# Side-chain replacements in a minibinder against a Croceibacter DUF306 protein

The target is a DUF306 domain-containing protein from Croceibacter.

Target sequence: MKAILKISLILTIFCLYSCAETQQVLETTGRVQLDGTYTITTLNGDSVNGMTINFSGITKRVSGNGGCNQYFADYTLNNLTLSIGDIGATKKACPNLDNETELFEALANVGSYNSVGKSLTLYSKDNNDVLIEATEN

Starting binder sequence: SKEEELEELIEEIIKNLIIAKILEEILDKTVEEKKKESSPGRRELLEELKSLIKTLIRKIAMKIILFLIAVFEIEND

The two are predicted to dock like this:
């Protein structure tokens, strides 16, 4: 009885520390898994060219080329949920801005990811549909 | 009750074993695979992740030992 009480107290203390460290491991794992430079191969199920995405695990920023303009945003990871913040971009006039707008709308709707080997897939936060498929360079 | 206490302890042991397995997979698949072609920034991030995982695995091992001691105490009561 007394030994069980001591063990319970010790376990309670360890649970408090382990919860914080578990969140830190999950966030840092996601930053490692995302970190890299990718060529986007599909956008909303359609093949695309000339689009890139770069995740920085250190700065927690995403950037790339949308086909014409350079873009950038911050991202956050919370319990395996990926969220991309407000997208800034250069404002060059180009013939095919509809694809670039579609990319920026897709990025704003990202809610999760999967990283296997050099393959990165980004999923919708609303319905888990595949928004973006990319390959690490 | 004694049976309820044992069931809770066994469930906690199983949960912690699963977490330890997941952490080992992260160490093997994420840390070791991403070390290849690593930039200085990625290497710094990988060392931080490795340190966090090792620390957490040590804490999980201690927690499992304490759960097993508690099970032994209940069965010998």
């Amino acid at each position: 009885m007394k030994a069980i009480l001591k063990i319970s107290l010790i376990l309670t203390i360890f649970c408090l520390y382990s919860c914080a460290e578990t969140q830190q491991v999950l966030e840092t794992t996601g930053r490692v898994q995302l970190d890299g430079t990718y060529t986007i191969t599909t956008l909303n199920g359609d093949s695309v060219n000339g689009m890139t995405i770069n995740f920085s695990g250190i700065t927690k920023r995403v950037s790339g080329n949308g086909g014409c303009n350079q873009y950038f945003a911050d991202y956050t990871l919370n319990n395996l949920t990926l969220s991309i913040g407000d997208i800034g971009a250069t404002k060059k006039a180009c013939p095919n801005l509809d694809n670039e707008t579609e990319l920026f709308e897709a990025l704003a709707n990202v809610g999760s990811y999967n990283s296997v080997g050099k393959s990165l897939t980004l999923y919708s936060k609303d319905n888990n549909d595949v928004l973006i498929e990319a390959t690490e360079n | 009750s004694k049976e309820e206490e044992l069931e809770e302890l066994i469930e906690e042991i199983i949960k912690n074993l699963i977490i330890a397995k997941i952490l080992e997979e992260i160490l093997d698949k994420t840390v070791e695979e991403k070390k290849k072609e690593s930039s200085p920034g990625r290497r710094e991030l990988l060392e931080e992740l490795k340190s966090l995982i090792k620390t957490l695995i040590r804490k999980i091992a201690m927690k499992i030992i304490l759960f097993l001691i508690a099970v032994f105490e209940i069965e010998n009561d």

All structures and effects on binding described here come from computation rather than experiment.

## Around the target's V32 and D35

L45Y+K59M in the binder is expected to lower affinity sharply relative to the starting design, which serves as the reference. On the binder's second helix, L45 nestles among the target's R31, V32, G57 and I58, while K59 forms a salt bridge with its E21. Tyrosine may crowd the first site, and methionine cannot keep the salt bridge, but the mutant cannot be placed reliably enough to tell.

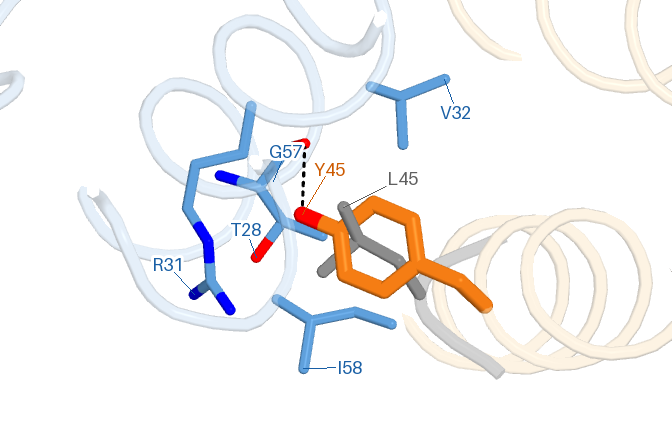
Binder L45Y beside target R31, V32, G57 and I58, with the old side chain gray, the new one orange and target residues blue. Dashes in these pictures mark polar contacts in a single prediction; the text follows the consensus of the predictions, so the two can differ.

I26V+L45I, when placed in the reference, shifts predicted binding unfavorably. I26, on the first helix, only grazes the target's V25 and T29. Both replacements are conservative, and with the mutant's position uncertain, contacts do not explain the loss.

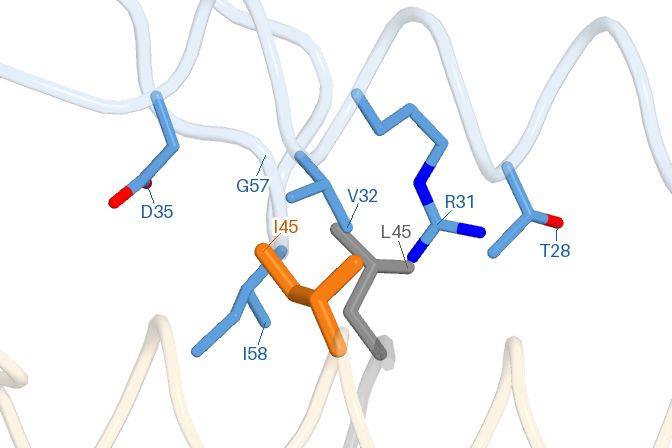
Binder L45I with target R31, V32, G57 and I58.

The binder is altered by K34E+R42E. Its predicted grip is thereby greatly loosened. Both original residues pair with the target's E136, and R42 also pairs with its D35. No dependable complex emerges, plausibly because the new glutamates repel these acids.

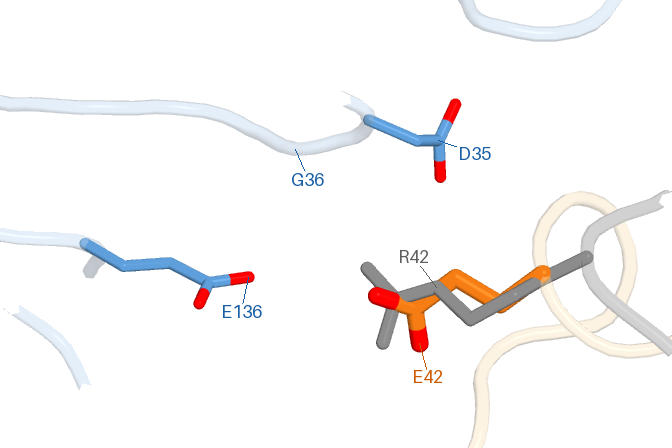
Binder R42E with target D35 and E136.

L49T+K59V is expected to lower affinity steeply and leaves the binding mode unresolved. Threonine offers less nonpolar surface than L49 to the target's T28, T29 and V32, while valine gives up the charge pairing with its E21. Either could be responsible.

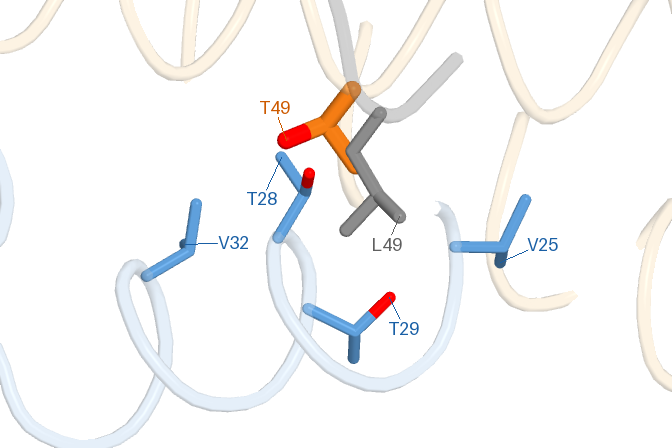
Binder L49T with target T28, T29 and V32.

R42K+L46Q shifts modelled binding far in the unfavorable direction, again without a trustworthy structure. Lysine keeps the charge of R42 but has fewer hydrogen-bond donors for the target's D35. Glutamine puts a polar amide where L46 covers the target's V32, which may weaken that hydrophobic patch.

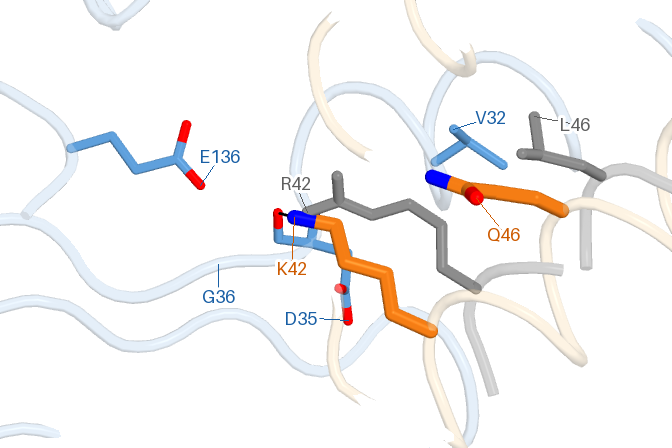
Binder R42K+L46Q with target V32, D35 and E136.

With L45F+L52F, the binder's predicted grip is much looser. L52 lies against the target's Q24 and T28, two helical turns from L45. Rigid rings may fit these leucine sites poorly, although the mutant's placement is too doubtful to show a clash.

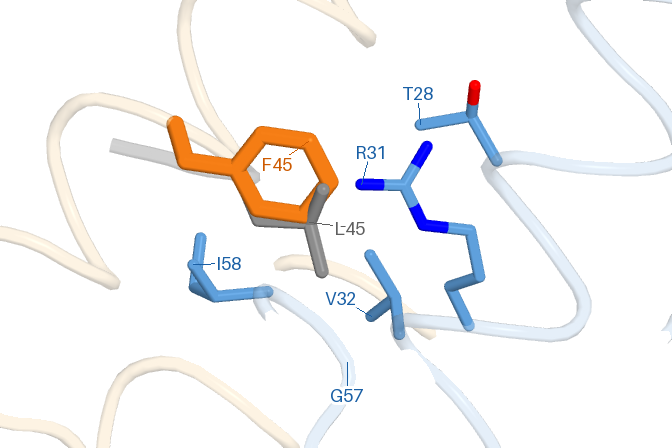
Binder L45F, laid onto the reference pose, with target R31, V32, G57 and I58.

K34L+R42I is expected to lower affinity substantially. Neither aliphatic side chain can replace the polar bonds to the target's D35 and E136, and no convincing arrangement is found. Merely removing this pair's charge and hydrogen bonding may therefore be costly.

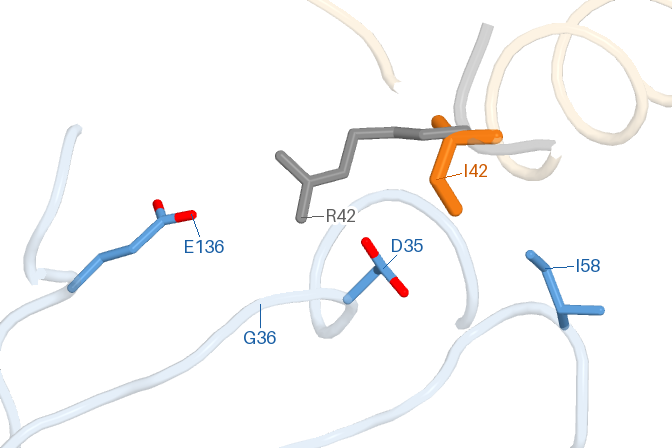
Binder R42I with target D35 and E136.

## The margins and the contacts beside them

L23Y+E73F, introduced into the reference, shifts computed binding unfavorably. Tyrosine builds a real contact with the target's V25, which L23 only brushes, whereas F73 finds no lasting partner. The binder shifts, gaining contacts with the target's A3 and L11, but binder K34, M62 and L66 lose their hold on target V32, F14 and L11, respectively. The rearrangement apparently outweighs the local gain.

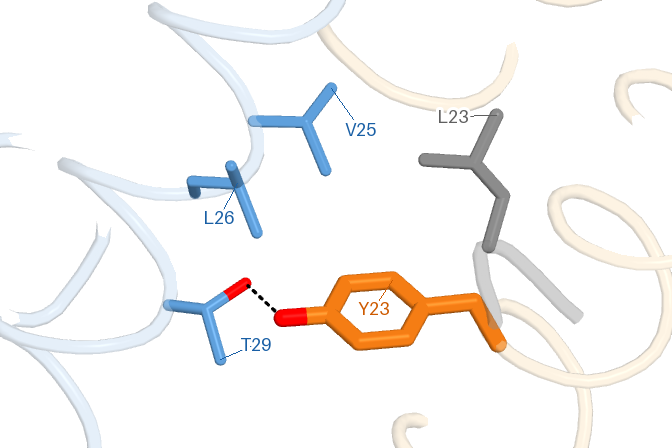
Binder L23Y with target V25, L26 and T29.

The binder is altered by K34M+E48D, and its modelled grip is loosened. M34 keeps neither the contact with the target's V32 nor the salt bridge to its E136. Position 48 has no consistent partner before or after. Binder T30 and L49 also lose contact with target V32 and T29, respectively, so the cost may be spread out.

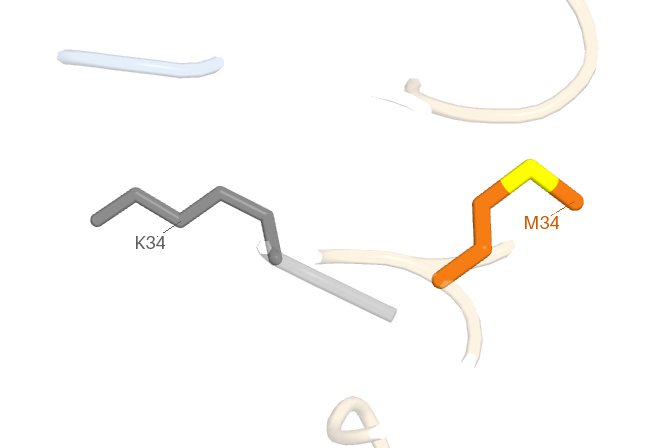
Binder K34M, with the old binder laid onto the new pose and no target residue near enough to draw.

L45E+K63A is expected to lower affinity drastically, with no reliable docking. K63 only skims the target around F14, so the likelier cause is the charge that E45 would bury beside the target's V32 and I58.

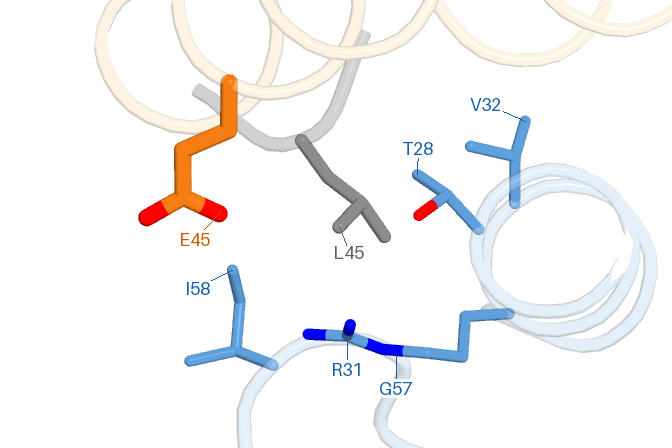
Binder L45E, laid onto the reference pose, with target R31, V32, G57 and I58.

R42Q+K63M leaves predicted binding about where it was. Q42 gives up both salt bridges but hydrogen-bonds to the side chain and backbone of the target's D35. M63 and binder I60 settle against the target's F14, while some contacts with its T29 and V32 lapse. A neutral donor thus seems workable at position 42, though the new hydrophobic contacts may be compensating. The starting design remains the reference.

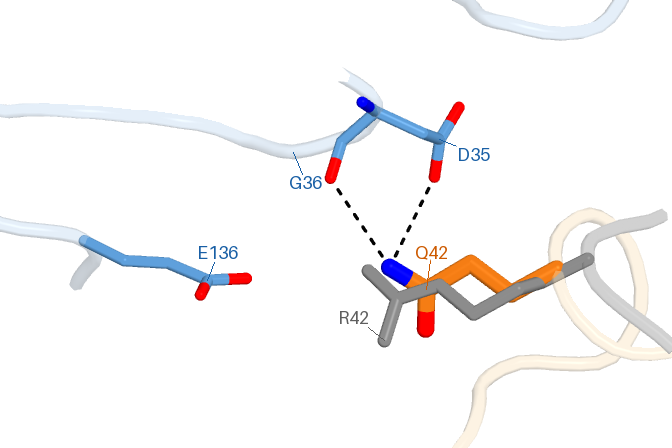
Binder R42Q with target D35 and E136.

## Around the target's T28

The binder is altered by N16L+L52N. Its predicted grip is thereby greatly tightened, and this mutant becomes the reference. N52 trades leucine's nonpolar contacts with the target's Q24 and T28 for a hydrogen bond to T28. Binder L56 gains the target's V25, R42 moves its backbone hydrogen bond from target D35 to V32, and binder T30 and K34 leave V32. A compact amide plausibly suits this polar spot. Position 16 has no persistent target contact, but leucine there could stabilize the first helix, so the credit cannot be divided.

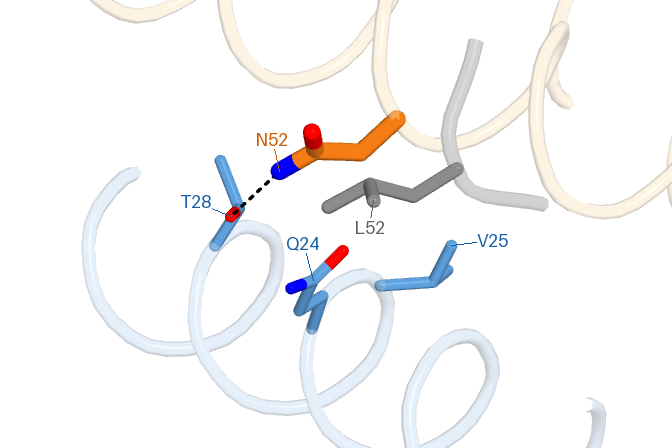
Binder L52N with target Q24, V25 and T28.

L9I+E48Q is expected to lower affinity. In the new reference, E48 rests on the target's T28 and forms a salt bridge with its R31, whereas Q48 makes only a hydrogen bond to R31. Position 9 stays clear of the target, making the lost charge pair the more direct explanation.

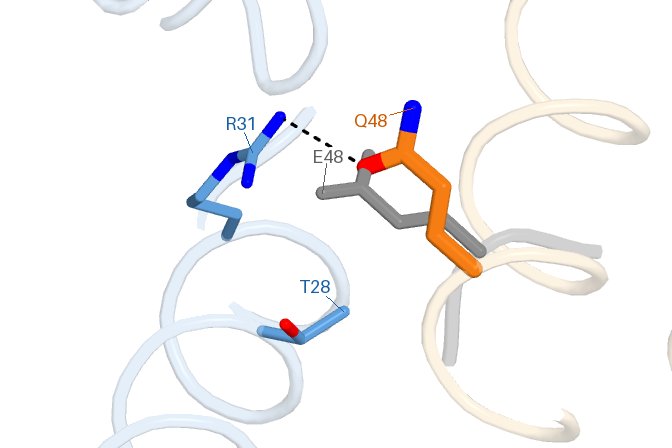
Binder E48Q with target T28 and R31.

N52Y+T55N, when placed in the reference, shifts predicted binding strongly for the worse. Y52 leans on the target's Q24 and T28 without the hydrogen bond, and binder E48 loses its contact with T28. N55 gives up a marginal contact with the target's E21. Although binder R42 engages the target's D35 more closely, this apparently cannot offset a bulky ring at position 52.

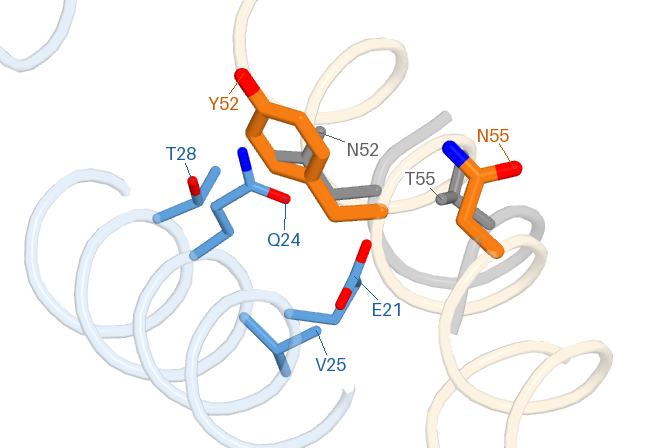
Binder N52Y+T55N with target E21, Q24, V25 and T28.

## Along the second helix and its neighbors

Under L56I+A70P, the binder's computed grip is severely loosened and its position becomes uncertain. L56 fits against the target's E21, T22 and V25, and A70 against its I7. Proline probably disrupts the second helix, which would mask any effect of isoleucine's different branching.

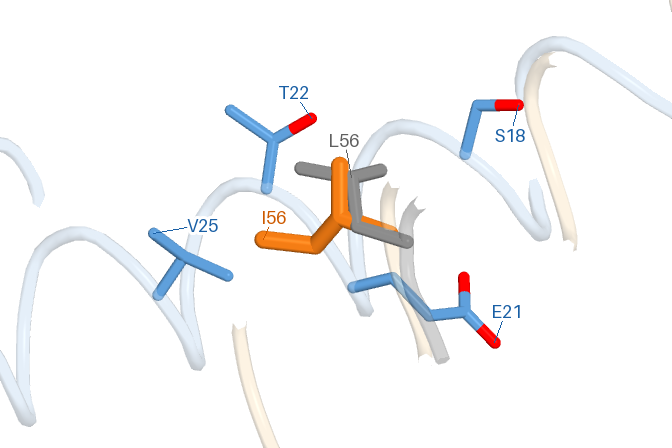
Binder L56I, laid onto the reference pose, with target E21, T22 and V25.

E5R+L45I is expected to leave affinity essentially intact, and is not carried forward. I45 keeps all of leucine's target partners: R31, V32, D35, G57 and I58. R5 drops a contact with the target's I4, while binder R42 and N52 gain polar bonds. Isoleucine can evidently fit here, so the earlier loss with I26V+L45I may reflect I26V or the different background.

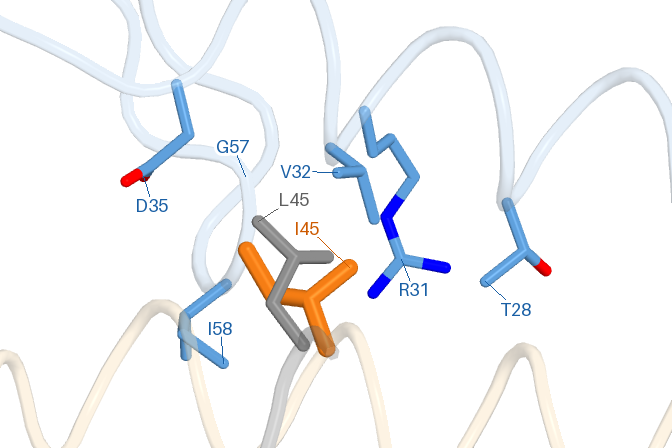
Binder L45I with target R31, V32, D35, G57 and I58.

L49Y+K63Q shifts predicted binding favorably, and this mutant becomes the reference. Y49 preserves leucine's contacts with the target's T28, T29 and V32 and adds a hydrogen bond to T29. Q63 relinquishes a contact with the target's F14. Tyrosine, which pairs a broad ring with a hydroxyl, is the likelier contributor, although it is not tested alone.

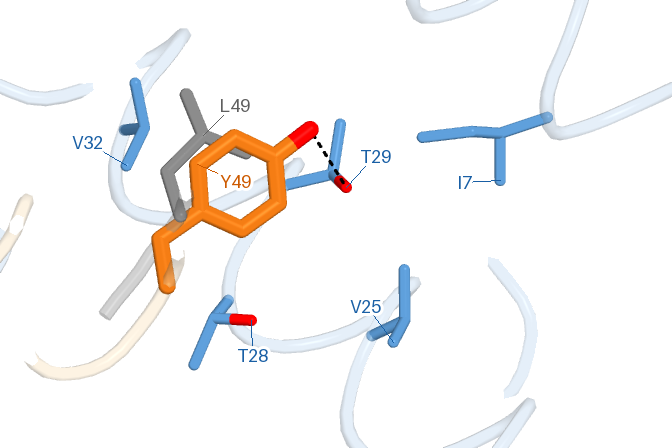
Binder L49Y with target T28, T29 and V32.

The binder is altered by R42K+N52R. Its predicted grip is thereby loosened. K42 retains the salt bridge to the target's D35, and R52 hydrogen-bonds to its Q24 and T28. However, binder positions 52 and 53 both lose the target's V25. Extra polar bonds from long, flexible side chains may not repay that lost packing.

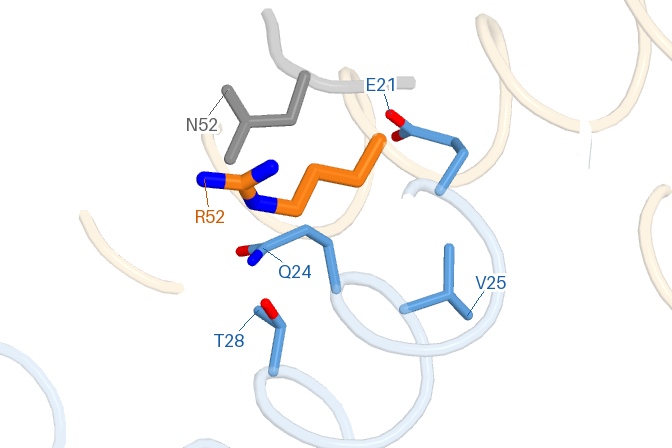
Binder N52R with target Q24, V25 and T28.

## The interface as a whole

The best design carries N16L+L49Y+L52N+K63Q. It has a confidently modelled interface and is predicted to bind far better than the starting design.

Final binder sequence: SKEEELEELIEEIIKLLIIAKILEEILDKTVEEKKKESSPGRRELLEEYKSNIKTLIRKIAMQIILFLIAVFEIEND

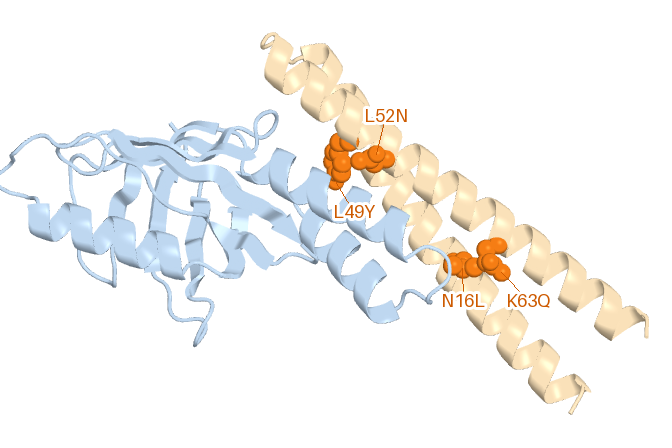
The final complex, with the target pale blue, the binder pale orange and side chains that differ from the start as orange spheres.

The predictions favor an unbroken second helix, with binder residues 42 to 59 lying along the target from E21 to D35 and reaching its G57 and I58. The nonpolar core uses leucine or isoleucine at binder position 45, L46 against the target's V32, and I53 and L56 against its V25. Polar groups suit the target's threonines, with a compact asparagine at binder position 52 for T28 and a tyrosine at 49 for T29. Complementary charges flank this core: binder R42 meets target D35, E48 meets R31, and K59 meets E21. Glutamine at 42 is tolerated in one combination.

Because every mutant pairs two replacements, advice on single positions remains an inference. The predictions disfavor aromatic or acidic residues at binder position 45, large side chains at 52, and acidic or aliphatic ones at 42. They also caution against polar residues at 46, a small one at 49, loss of charge at 48 or 59, and proline within the binding helix.